# Tuning an antibody against a bacterial Aha1-like domain

The starting design was an antibody Fv, a heavy chain (HC) paired with a light chain (LC), set against an Activator of Hsp90 ATPase homologue 1/2-like C-terminal domain-containing protein from Bacillales. All structures and binding outcomes described here are computer predictions, and none was measured.

Target sequence: MNFDQRSVFIDADLDTVWKALTIDGSFSTWYAPGSEWTIPRLEAGEKAVFTLMPNEHNQLEEGEHVEMIFTIEEVIPNSRFSYSSDMDGLKFVFDLSPEEDGTRVHINMDGFELSLANLKAFAEGRELPNR

Starting design: VH: EVQLVQSGAEVKKPGASVKVSCKASGYTFTDYWMYWVRQAPGQGLEWIGEIGPGDGDTNFNEKFKSRATLTVDTSTSTAYLELSSLRSEDTAVYYCARGRRFAYWGQGTLVTVSS VL: DIQMTQSPSSLSASVGDRVTITCKASQNIFFGVAWFQQKPGKAPKGLIYSSDIRESGVPSRFSGSGSGTDFTLTISSLQPEDFATYYCQQAGVNHYTFGQGTKVEIK

Predicted starting complex, target first:
């Protein structure tokens, strides 16, 4: 068993997984396909915007969208990417650790199993399991 | 220590099938994809396909898709390549490799296809 | 599929020479390329991944560079044990492609 609710093992090196997490457009691709992250600068203190579009996992209707504004907290290359919601201060933390020639990714909360499976597939160069 | 130990050399006639094994040790078998690559005498490396031992999912070089079968036996930590309808141009050393980085390779299995 | 074309296909060099091998992709490469060394009768050995990161235990005389479609492996001062065939490799979605190889021979 190489999954739990908050972590996934990825058969890819730290650099590859870091790029999948942090390169503009890559995050948008796997995190919630059909919705978009906008991250003009990947630096602590900068803003990131997530534009949530209607999908099968939410109750948004056609023509609706929700913009969520986040502040980037930590950018520690190949180790940690974190950000917090400007609305309520909830902090999201992705941690990377090496395991042989692969990478374990951990997030600090439940509810990301589908997104973590997508991250695994994306970083391994495979089709996403969850759209 | 990660090790990939492959089955011994095979001699086959055209039209036959061959099944090459790759026994893995020293790591969690289901954590890494297994890759198959061949090399004809005097030629370069050619990717055949890959298998995810955790879910059994496979992908193939289109050239081999109709003739190649990849399987795993997780109870013995062994991966298998079966290639059918063999031709003389299938004469090659067949390698297994572990992980997307191809960091670990088996010793190779020579398959000779001749009349 | 992405095609990988190496140049030159072979070269002759002396111990101490600087050797440069290039690899050109038919399309942009998102995750970069890997480089492998192979000696006769042996399985390939990884040298470089993600275009410029050396594998553990690989001597510092080996370096990789490049982005997009153009990638380079450099051996800054060729040693007797470096006479081998070198391959570049890329990973696409559900697909892997090797270059045709570059044989480095003793002059």
């Amino acid at each position: 068993m190489n999954f739990d609710q908050r972590s996934v093992f990825i058969d890819a090196d730290l650099d590859t997984v870091w790029k999948a997490l942090t390169i503009d457009g890559s995050f948008s691709t796997w995190y919630a396909p059909g919705s978009e992250w906008t991250i003009p600068r990947l630096e602590a203190g900068e803003k990131a915007v997530f534009t949530l579009m209607p999908n099968e996992h939410n109750q948004l209707e056609e023509g609706e969208h929700v913009e969520m504004i986040f502040t980037i907290e930590e950018v520690i290359p190949n180790s940690r990417f974190s950000y917090s919601s400007d609305m309520d201060g909830l902090k999201f933390v992705f941690d990377l650790s090496p395991e042989e020639d692969g990478t374990r990714v951990h997030i600090n909360m439940d509810g990301f199993e589908l997104s973590l499976a997508n991250l695994k597939a994306f970083a391994e160069g495979r089709e996403l399991p969850n759209r | 220590e990660v090790q990939l130990v492959q089955s011994g050399a095979e001699v086959k006639k055209p039209g036959a099938s061959v099944k090459v094994s790759c026994k893995a040790s020293g790591y969690t078998f289901t954590d890494y994809w297994m890759y198959w690559v061949r090399q004809a005498p005097g030629q370069g490396l050619e990717w055949i396909g890959e298998i995810g031992p955790g879910d059994g999912d496979t992908n193939f070089n289109e050239k081999f898709k109709s003739r190649a079968t990849l399987t795993v036996d997780t109870s013995t930590s062994t991966a298998y390549l079966e290639l059918s309808s063999l031709r003389s141009e299938d004469t090659a050393v067949y390698y297994c490799a572990r992980g997307r980085r191809f960091a670990y390779w088996g010793q190779g299995t020579l398959v000779t296809v001749s009349s | 599929d992405i095609q990988m074309t190496q140049s030159p296909s072979s070269l002759s060099a002396s111990v101490g020479d600087r050797v440069t091998i290039t690899c050109k992709a038919s399309q942009n490469i998102f995750f970069g390329v890997a480089w492998f060394q192979q000696k006769p009768g042996k399985a390939p050995k990884g040298l470089i991944y993600s275009s410029d990161i050396r594998e553990s235990g690989v001597p510092s005389r080996f370096s990789g560079s490049g982005s997009g479609t153009d990638f380079t492996l450099t051996i800054s001062s060729l040693q007797p044990e470096d006479f081998a065939t070198y391959y570049c490799q890329q990973a696409g979605v559900n697909h892997y492609t090797f270059g045709q190889g570059t044989k480095v021979e003793i002059k």

Numbering runs sequentially along each chain and follows no antibody scheme. Residues marked HC or LC belong to the binder.

The heavy chain sat on an acidic patch. HC D31 and Y32 lay against target F9, HC W33 and R100 hydrogen-bonded to target D11 through their backbones, and HC R98 formed salt bridges with target E100 and D101. Nearby, HC E50 paired with target R126. The light chain rested on target D13, D15, T16 and I23, and LC N94 made a backbone-to-backbone hydrogen bond with target G125.

## CDR-H3 and target D11

The first trial, HC R100->K, gave a poorer predicted binder than the start. Besides its backbone bond, the arginine had packed against target D11 and E124. The lysine variant could not be placed on the target with confidence, so its contacts are unknown. Since both residues are positive, the site may depend on arginine's broad, flat guanidinium group more than on charge alone.

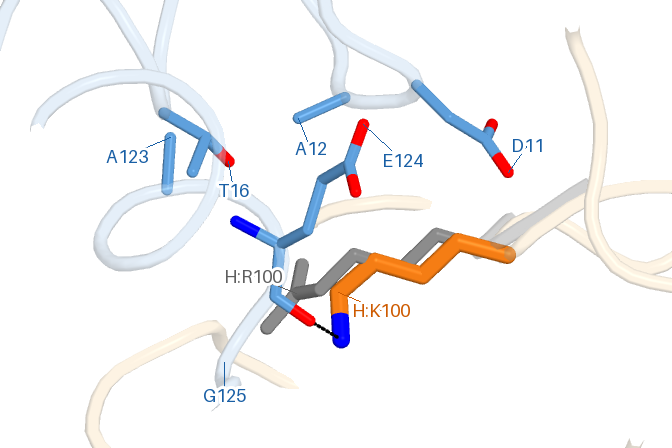
HC R100->K near target D11, A12, T16, A123, E124 and G125, with the old side chain in gray, the new one in orange and target residues in blue. These views use one predicted model apiece and draw its polar contacts as dashes; the description keeps to bonds found in a majority of the models.

One position earlier, HC G99->S also ranked worse. The glycine had only grazed target D11 and D101, and the variant had no reliable pose. Glycine takes little room and allows unusual backbone angles, either of which could matter between HC R98 and R100.

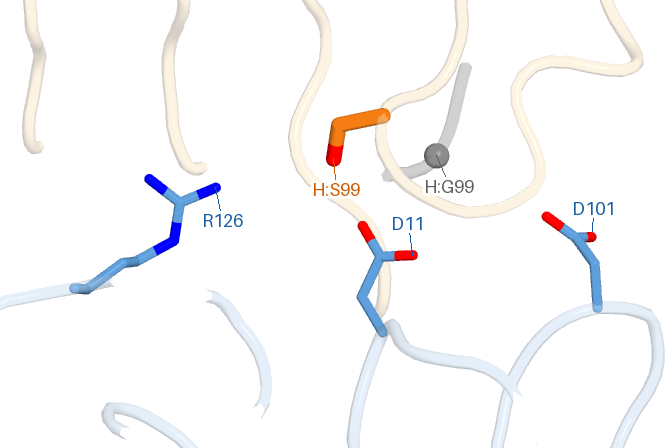
HC G99->S laid onto the earlier design's pose, with target D11, D101 and R126.

## The light chain's rim

LC F30->E/G92->V ranked far worse. LC F30 in CDR-L1 had leaned on target I23, while LC G92 in CDR-L3 had just brushed target G125. No trustworthy pose emerged. Putting a carboxylate beside a hydrophobic residue on an acidic target is plausibly costly, but this trial could not separate that from the effect of the valine.

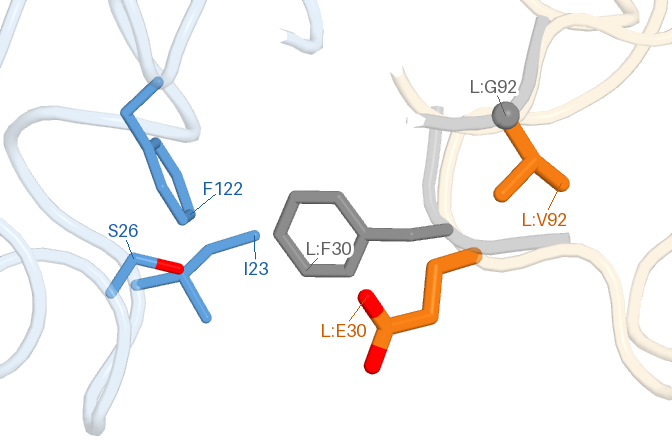
LC F30->E/G92->V laid onto the earlier design's pose, with target I23, S26 and F122.

On its own, LC G92->Y was expected to be a much weaker binder. Again the model could not settle on a pose. The glycine had offered almost no contact to lose, so tyrosine may have disturbed the loop or its approach to the target, though the contacts do not show how.

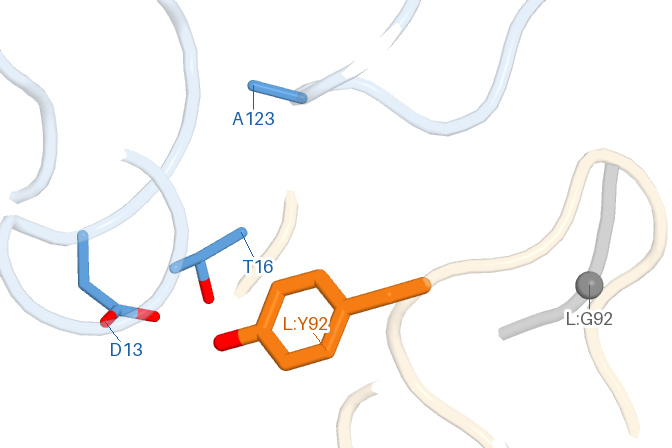
LC G92->Y laid onto the earlier design's pose, with target D13, T16 and A123.

## Around target F9 and E124

HC D31->L/LC Y96->R ranked better and became the best design so far. The aspartate in CDR-H1 had put a negative charge close to target E99. Leucine removed that charge and packed against target N2 as well as F9. In CDR-L3, the tyrosine had hardly reached target E124 and R126, whereas arginine hydrogen-bonded to the backbone of E124.

Elsewhere, HC W33 gained a hydrogen bond to target E124, and HC R100 reached target A12 and the backbone of A123, while HC Y35 lost its bond to target R126. Both mutations made chemical sense, and they were carried forward together.

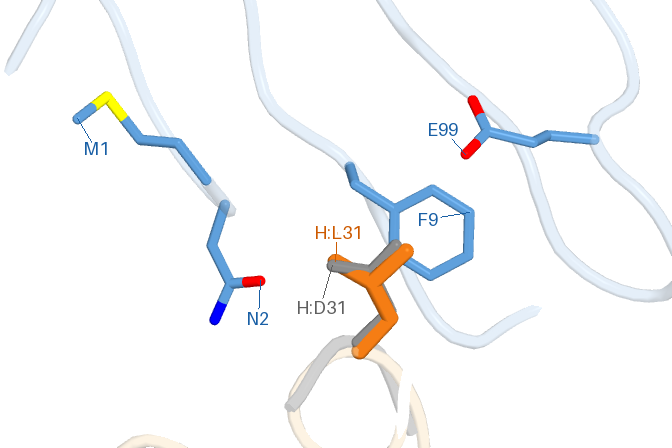
HC D31->L beside target M1, N2, F9 and E99.

HC Y32->F produced a better predicted binder and was also kept. The tyrosine had hydrogen-bonded to target E100 and the backbone of E99. Phenylalanine gave up those bonds but held the ring against target F9, D11 and D101, and now packed on E100 too.

The neighbors rearranged: HC T28 bonded to target E100, HC Y104 to target D101, and HC Y35 once more to target R126. The HC R98 salt bridge to target E100 and the HC W33 bond to target E124 disappeared. Removing the hydroxyl may have let the acidic loop find partners that suited it better overall.

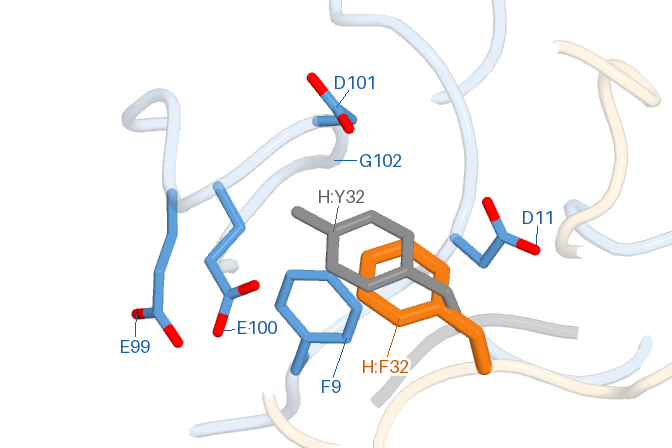
HC Y32->F among target F9, D11, E99, E100, D101 and G102.

The next trial, HC L31->T/R101->N, ranked far worse. The leucine had covered target N2 and F9, and HC R101 had been hydrogen-bonding to the backbone of target D101. The variant's placement was too uncertain to read. Less hydrophobic surface, the loss of a positive charge beside an acidic loop, or both could be responsible.

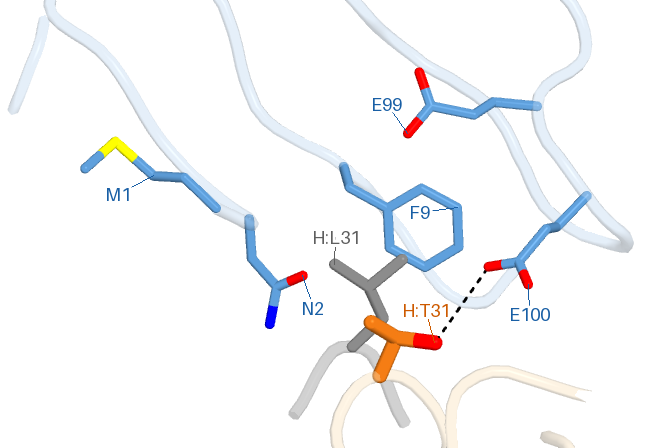
HC L31->T with target M1, N2, F9, E99 and E100.

## The edges of the interface

LC G92->H ranked about the same as the best design so far and was not kept. Like glycine, histidine only skimmed target G125, although HC W33 regained its bond to target E124. This position could therefore hold a sizeable ring, and bulk alone does not explain the tyrosine result, which came from an earlier background.

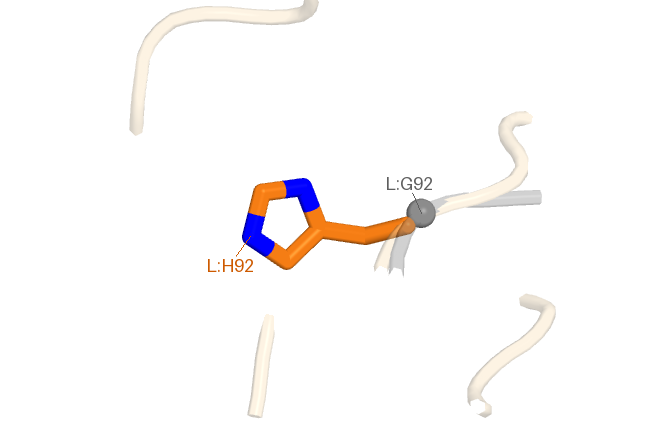
LC G92->H, with no target residue close enough to be drawn.

HC D57->E/LC F30->I was expected to be a stronger binder, and both mutations were carried forward. HC position 57, in CDR-H2, had no lasting target contact with either acid. LC F30 had by now been packing against target K19, I23 and S26, which isoleucine touched only lightly.

Meanwhile, HC W33 bonded to target E124, and LC S50 switched its hydrogen bond from target T16 to D15. The smaller side chain may have let the light chain settle differently, but the direct contacts do not explain the gain, and neither mutation was tested alone.

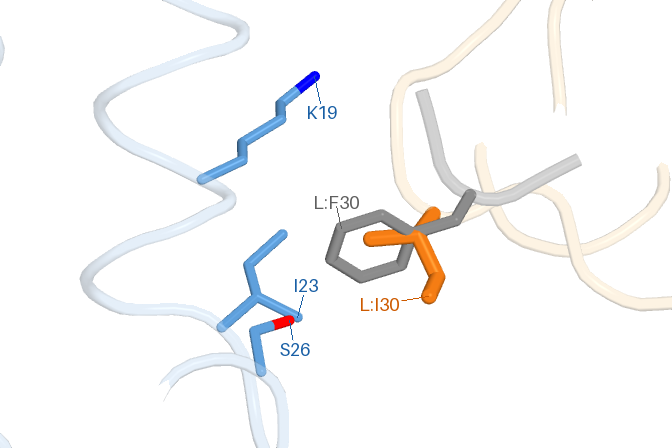
LC F30->I facing target K19, I23 and S26.

## Target G125 and the loop at E100

LC N94->G/R96->Y ranked worse. LC N94 had made its backbone bond with target G125 and had both packed on and hydrogen-bonded to target E127. LC R96 had been bonding to the backbone of target G125, despite sitting near the like-charged target R126. Neither replacement kept a steady contact.

Across the interface, HC L31 picked up target E100, but HC W33 lost its bonds to target D11 and E124, and HC F32 left target D101. This suggests that CDR-L3's hold on the target's C-terminal tail helps seat the heavy chain.

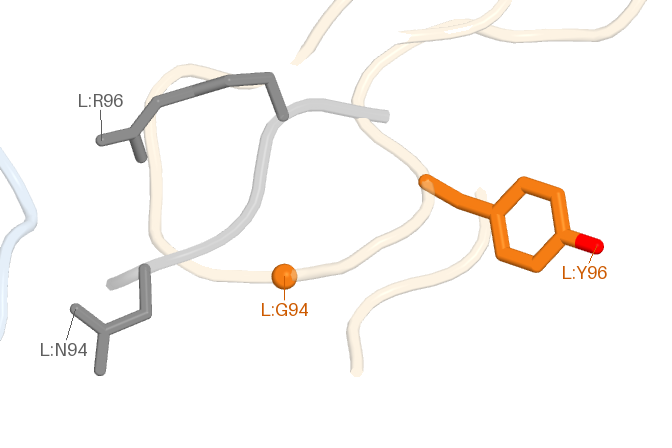
LC N94->G/R96->Y, with the old binder laid onto the new pose and no target residue close enough to be drawn.

HC F32->Y/LC V93->I was a poorer predicted binder. Tyrosine restored its bonds to target E99 and E100, and the HC R98 salt bridge to target E100 returned, but HC T28 lost its hold on that residue. Isoleucine packed on target G125, where valine had lightly touched G125, R126 and E127. The result agrees with the earlier preference for phenylalanine, although the isoleucine may have contributed.

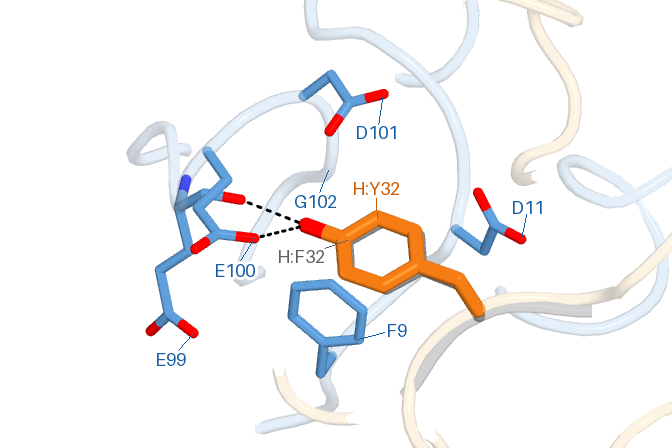
HC F32->Y among target F9, D11, E99, E100, D101 and G102.

The single mutation LC R96->A ranked worse. Alanine could not reach the backbone of target G125 and made no steady contact, and HC R100 stopped packing against target D11 and A12. Here arginine's contribution was isolated. Its long reach to the target backbone apparently outweighed any repulsion from target R126.

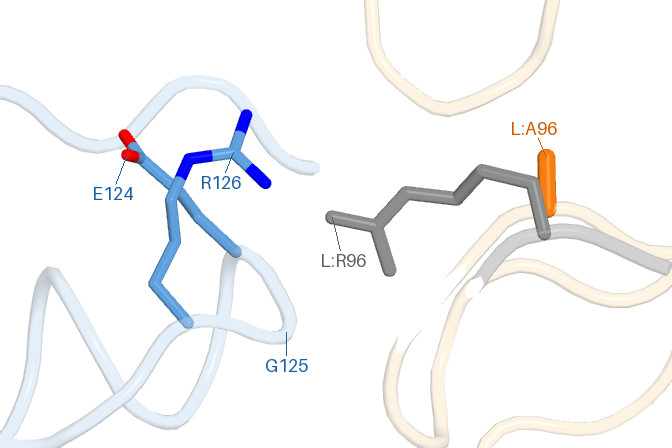
LC R96->A near target E124, G125 and R126.

## The acidic surface under CDR-H3, CDR-H1 and CDR-L2

HC R98->G/G99->P was expected to be a much weaker binder. The arginine's packing and salt bridge with target D101 vanished, and proline lost even the glycine's light touch on target D11. HC R100 shifted from target D11 toward D13 and the backbone of D101. HC T28 also lost its backbone bond to target E100, which HC L31 now contacted. Removing a charged anchor while changing the backbone's flexibility probably reshaped CDR-H3, though the blame cannot be divided.

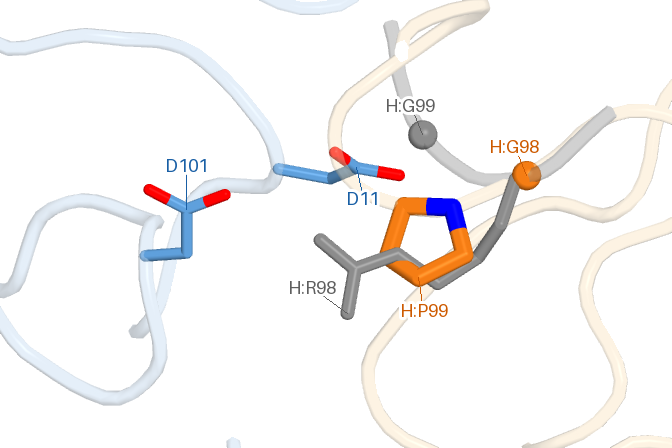
HC R98->G/G99->P with target D11 and D101.

HC L31->H left the ranking essentially unchanged, so leucine stayed. Histidine kept the packing on target F9 and added a hydrogen bond to target E100, while HC R101 gained a salt bridge and a hydrogen bond with target D101. These extra polar contacts brought no clear benefit, perhaps because such groups are already well satisfied by water.

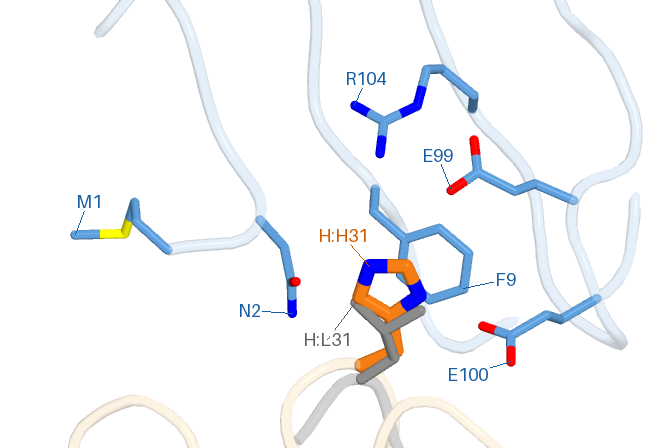
HC L31->H with target M1, N2, F9, E99, E100 and R104.

HC G99->A/LC S50->K ranked worse. Alanine grazed target D11 much as glycine had. In CDR-L2, lysine traded the serine's hydrogen bond to target D15 for a salt bridge with D13 and a hydrogen bond to T16. HC L31 reached target E100, but HC W33 lost its bonds to target D11 and E124, and HC R100 came away from target A12. The new salt bridge thus came with a looser center. The earlier serine result at HC position 99 makes the alanine a suspect, without clearing the lysine.

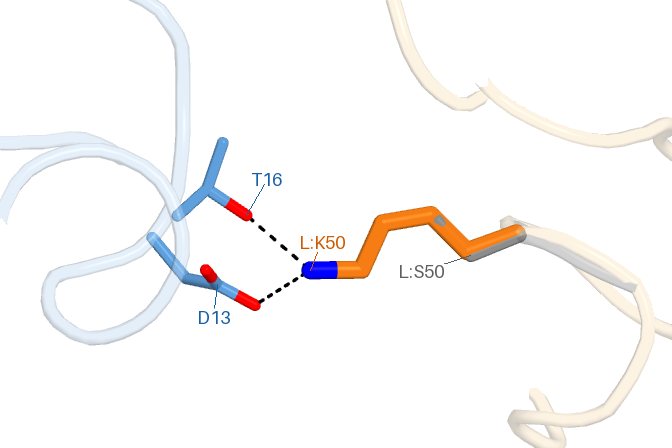
LC S50->K with target D13 and T16, the old binder laid onto the new pose.

## Inside CDR-L3

LC A91->S was a better predicted binder and was kept. Alanine had made only glancing contact with target G125, and serine made no steady contact at all. The hydroxyl might support the loop's shape, but the target contacts do not account for the improvement.

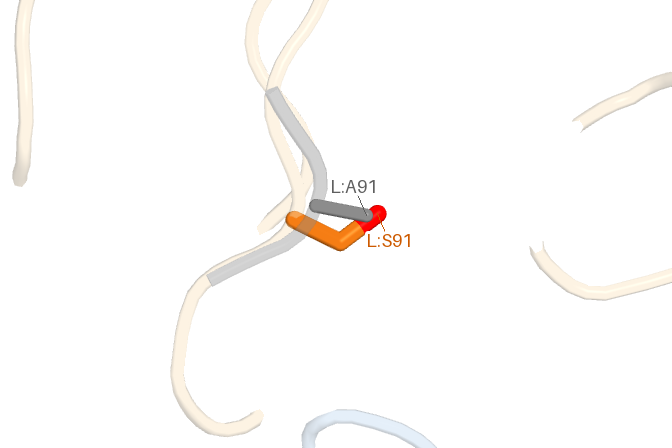
LC A91->S, with no target residue close enough to be drawn.

## What this target wants

That variant was the best design overall. It ranked far better than the start and had a confidently predicted interface, carrying HC D31->L/Y32->F/D57->E and LC F30->I/A91->S/Y96->R.

Final design: VH: EVQLVQSGAEVKKPGASVKVSCKASGYTFTLFWMYWVRQAPGQGLEWIGEIGPGDGETNFNEKFKSRATLTVDTSTSTAYLELSSLRSEDTAVYYCARGRRFAYWGQGTLVTVSS VL: DIQMTQSPSSLSASVGDRVTITCKASQNIIFGVAWFQQKPGKAPKGLIYSSDIRESGVPSRFSGSGSGTDFTLTISSLQPEDFATYYCQQSGVNHRTFGQGTKVEIK

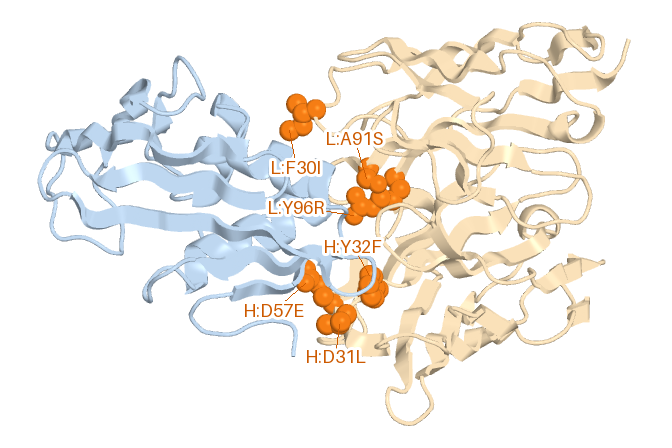
The whole final complex, with the target in pale blue, the binder in pale orange and the side chains that differ from the start as orange spheres.

The predictions favor a heavy chain that covers target F9 and holds target D11. That means leucine or histidine at HC 31, phenylalanine at HC 32, and backbone hydrogen bonds to target D11 from HC W33 and R100. They favor arginine over lysine at HC 100, where it spans target D11 to E124, and glycine at HC 99. Designs that kept HC R98 paired with target D101 and retained HC R101 also fared better, though neither was tested alone.

On the light chain, the predictions favor a long hydrogen-bond donor, arginine, at LC 96, reaching the backbone of target G125 alongside LC N94, with serine at LC 91. In the best design, LC F31 lay against target T16, K19, A20 and F122, a small polar LC S50 met target D15, and LC I30 provided a modest hydrophobic edge.

The predictions argue against replacing HC G99, shortening LC R96 or placing tyrosine at LC 92. Acids at HC 31 and LC 30 also look unfavorable, on evidence from paired mutations only. Although this surface is acidic, an extra salt bridge did not guarantee a better predicted binder, and the favored designs kept the central contacts around target D11 and G125 intact.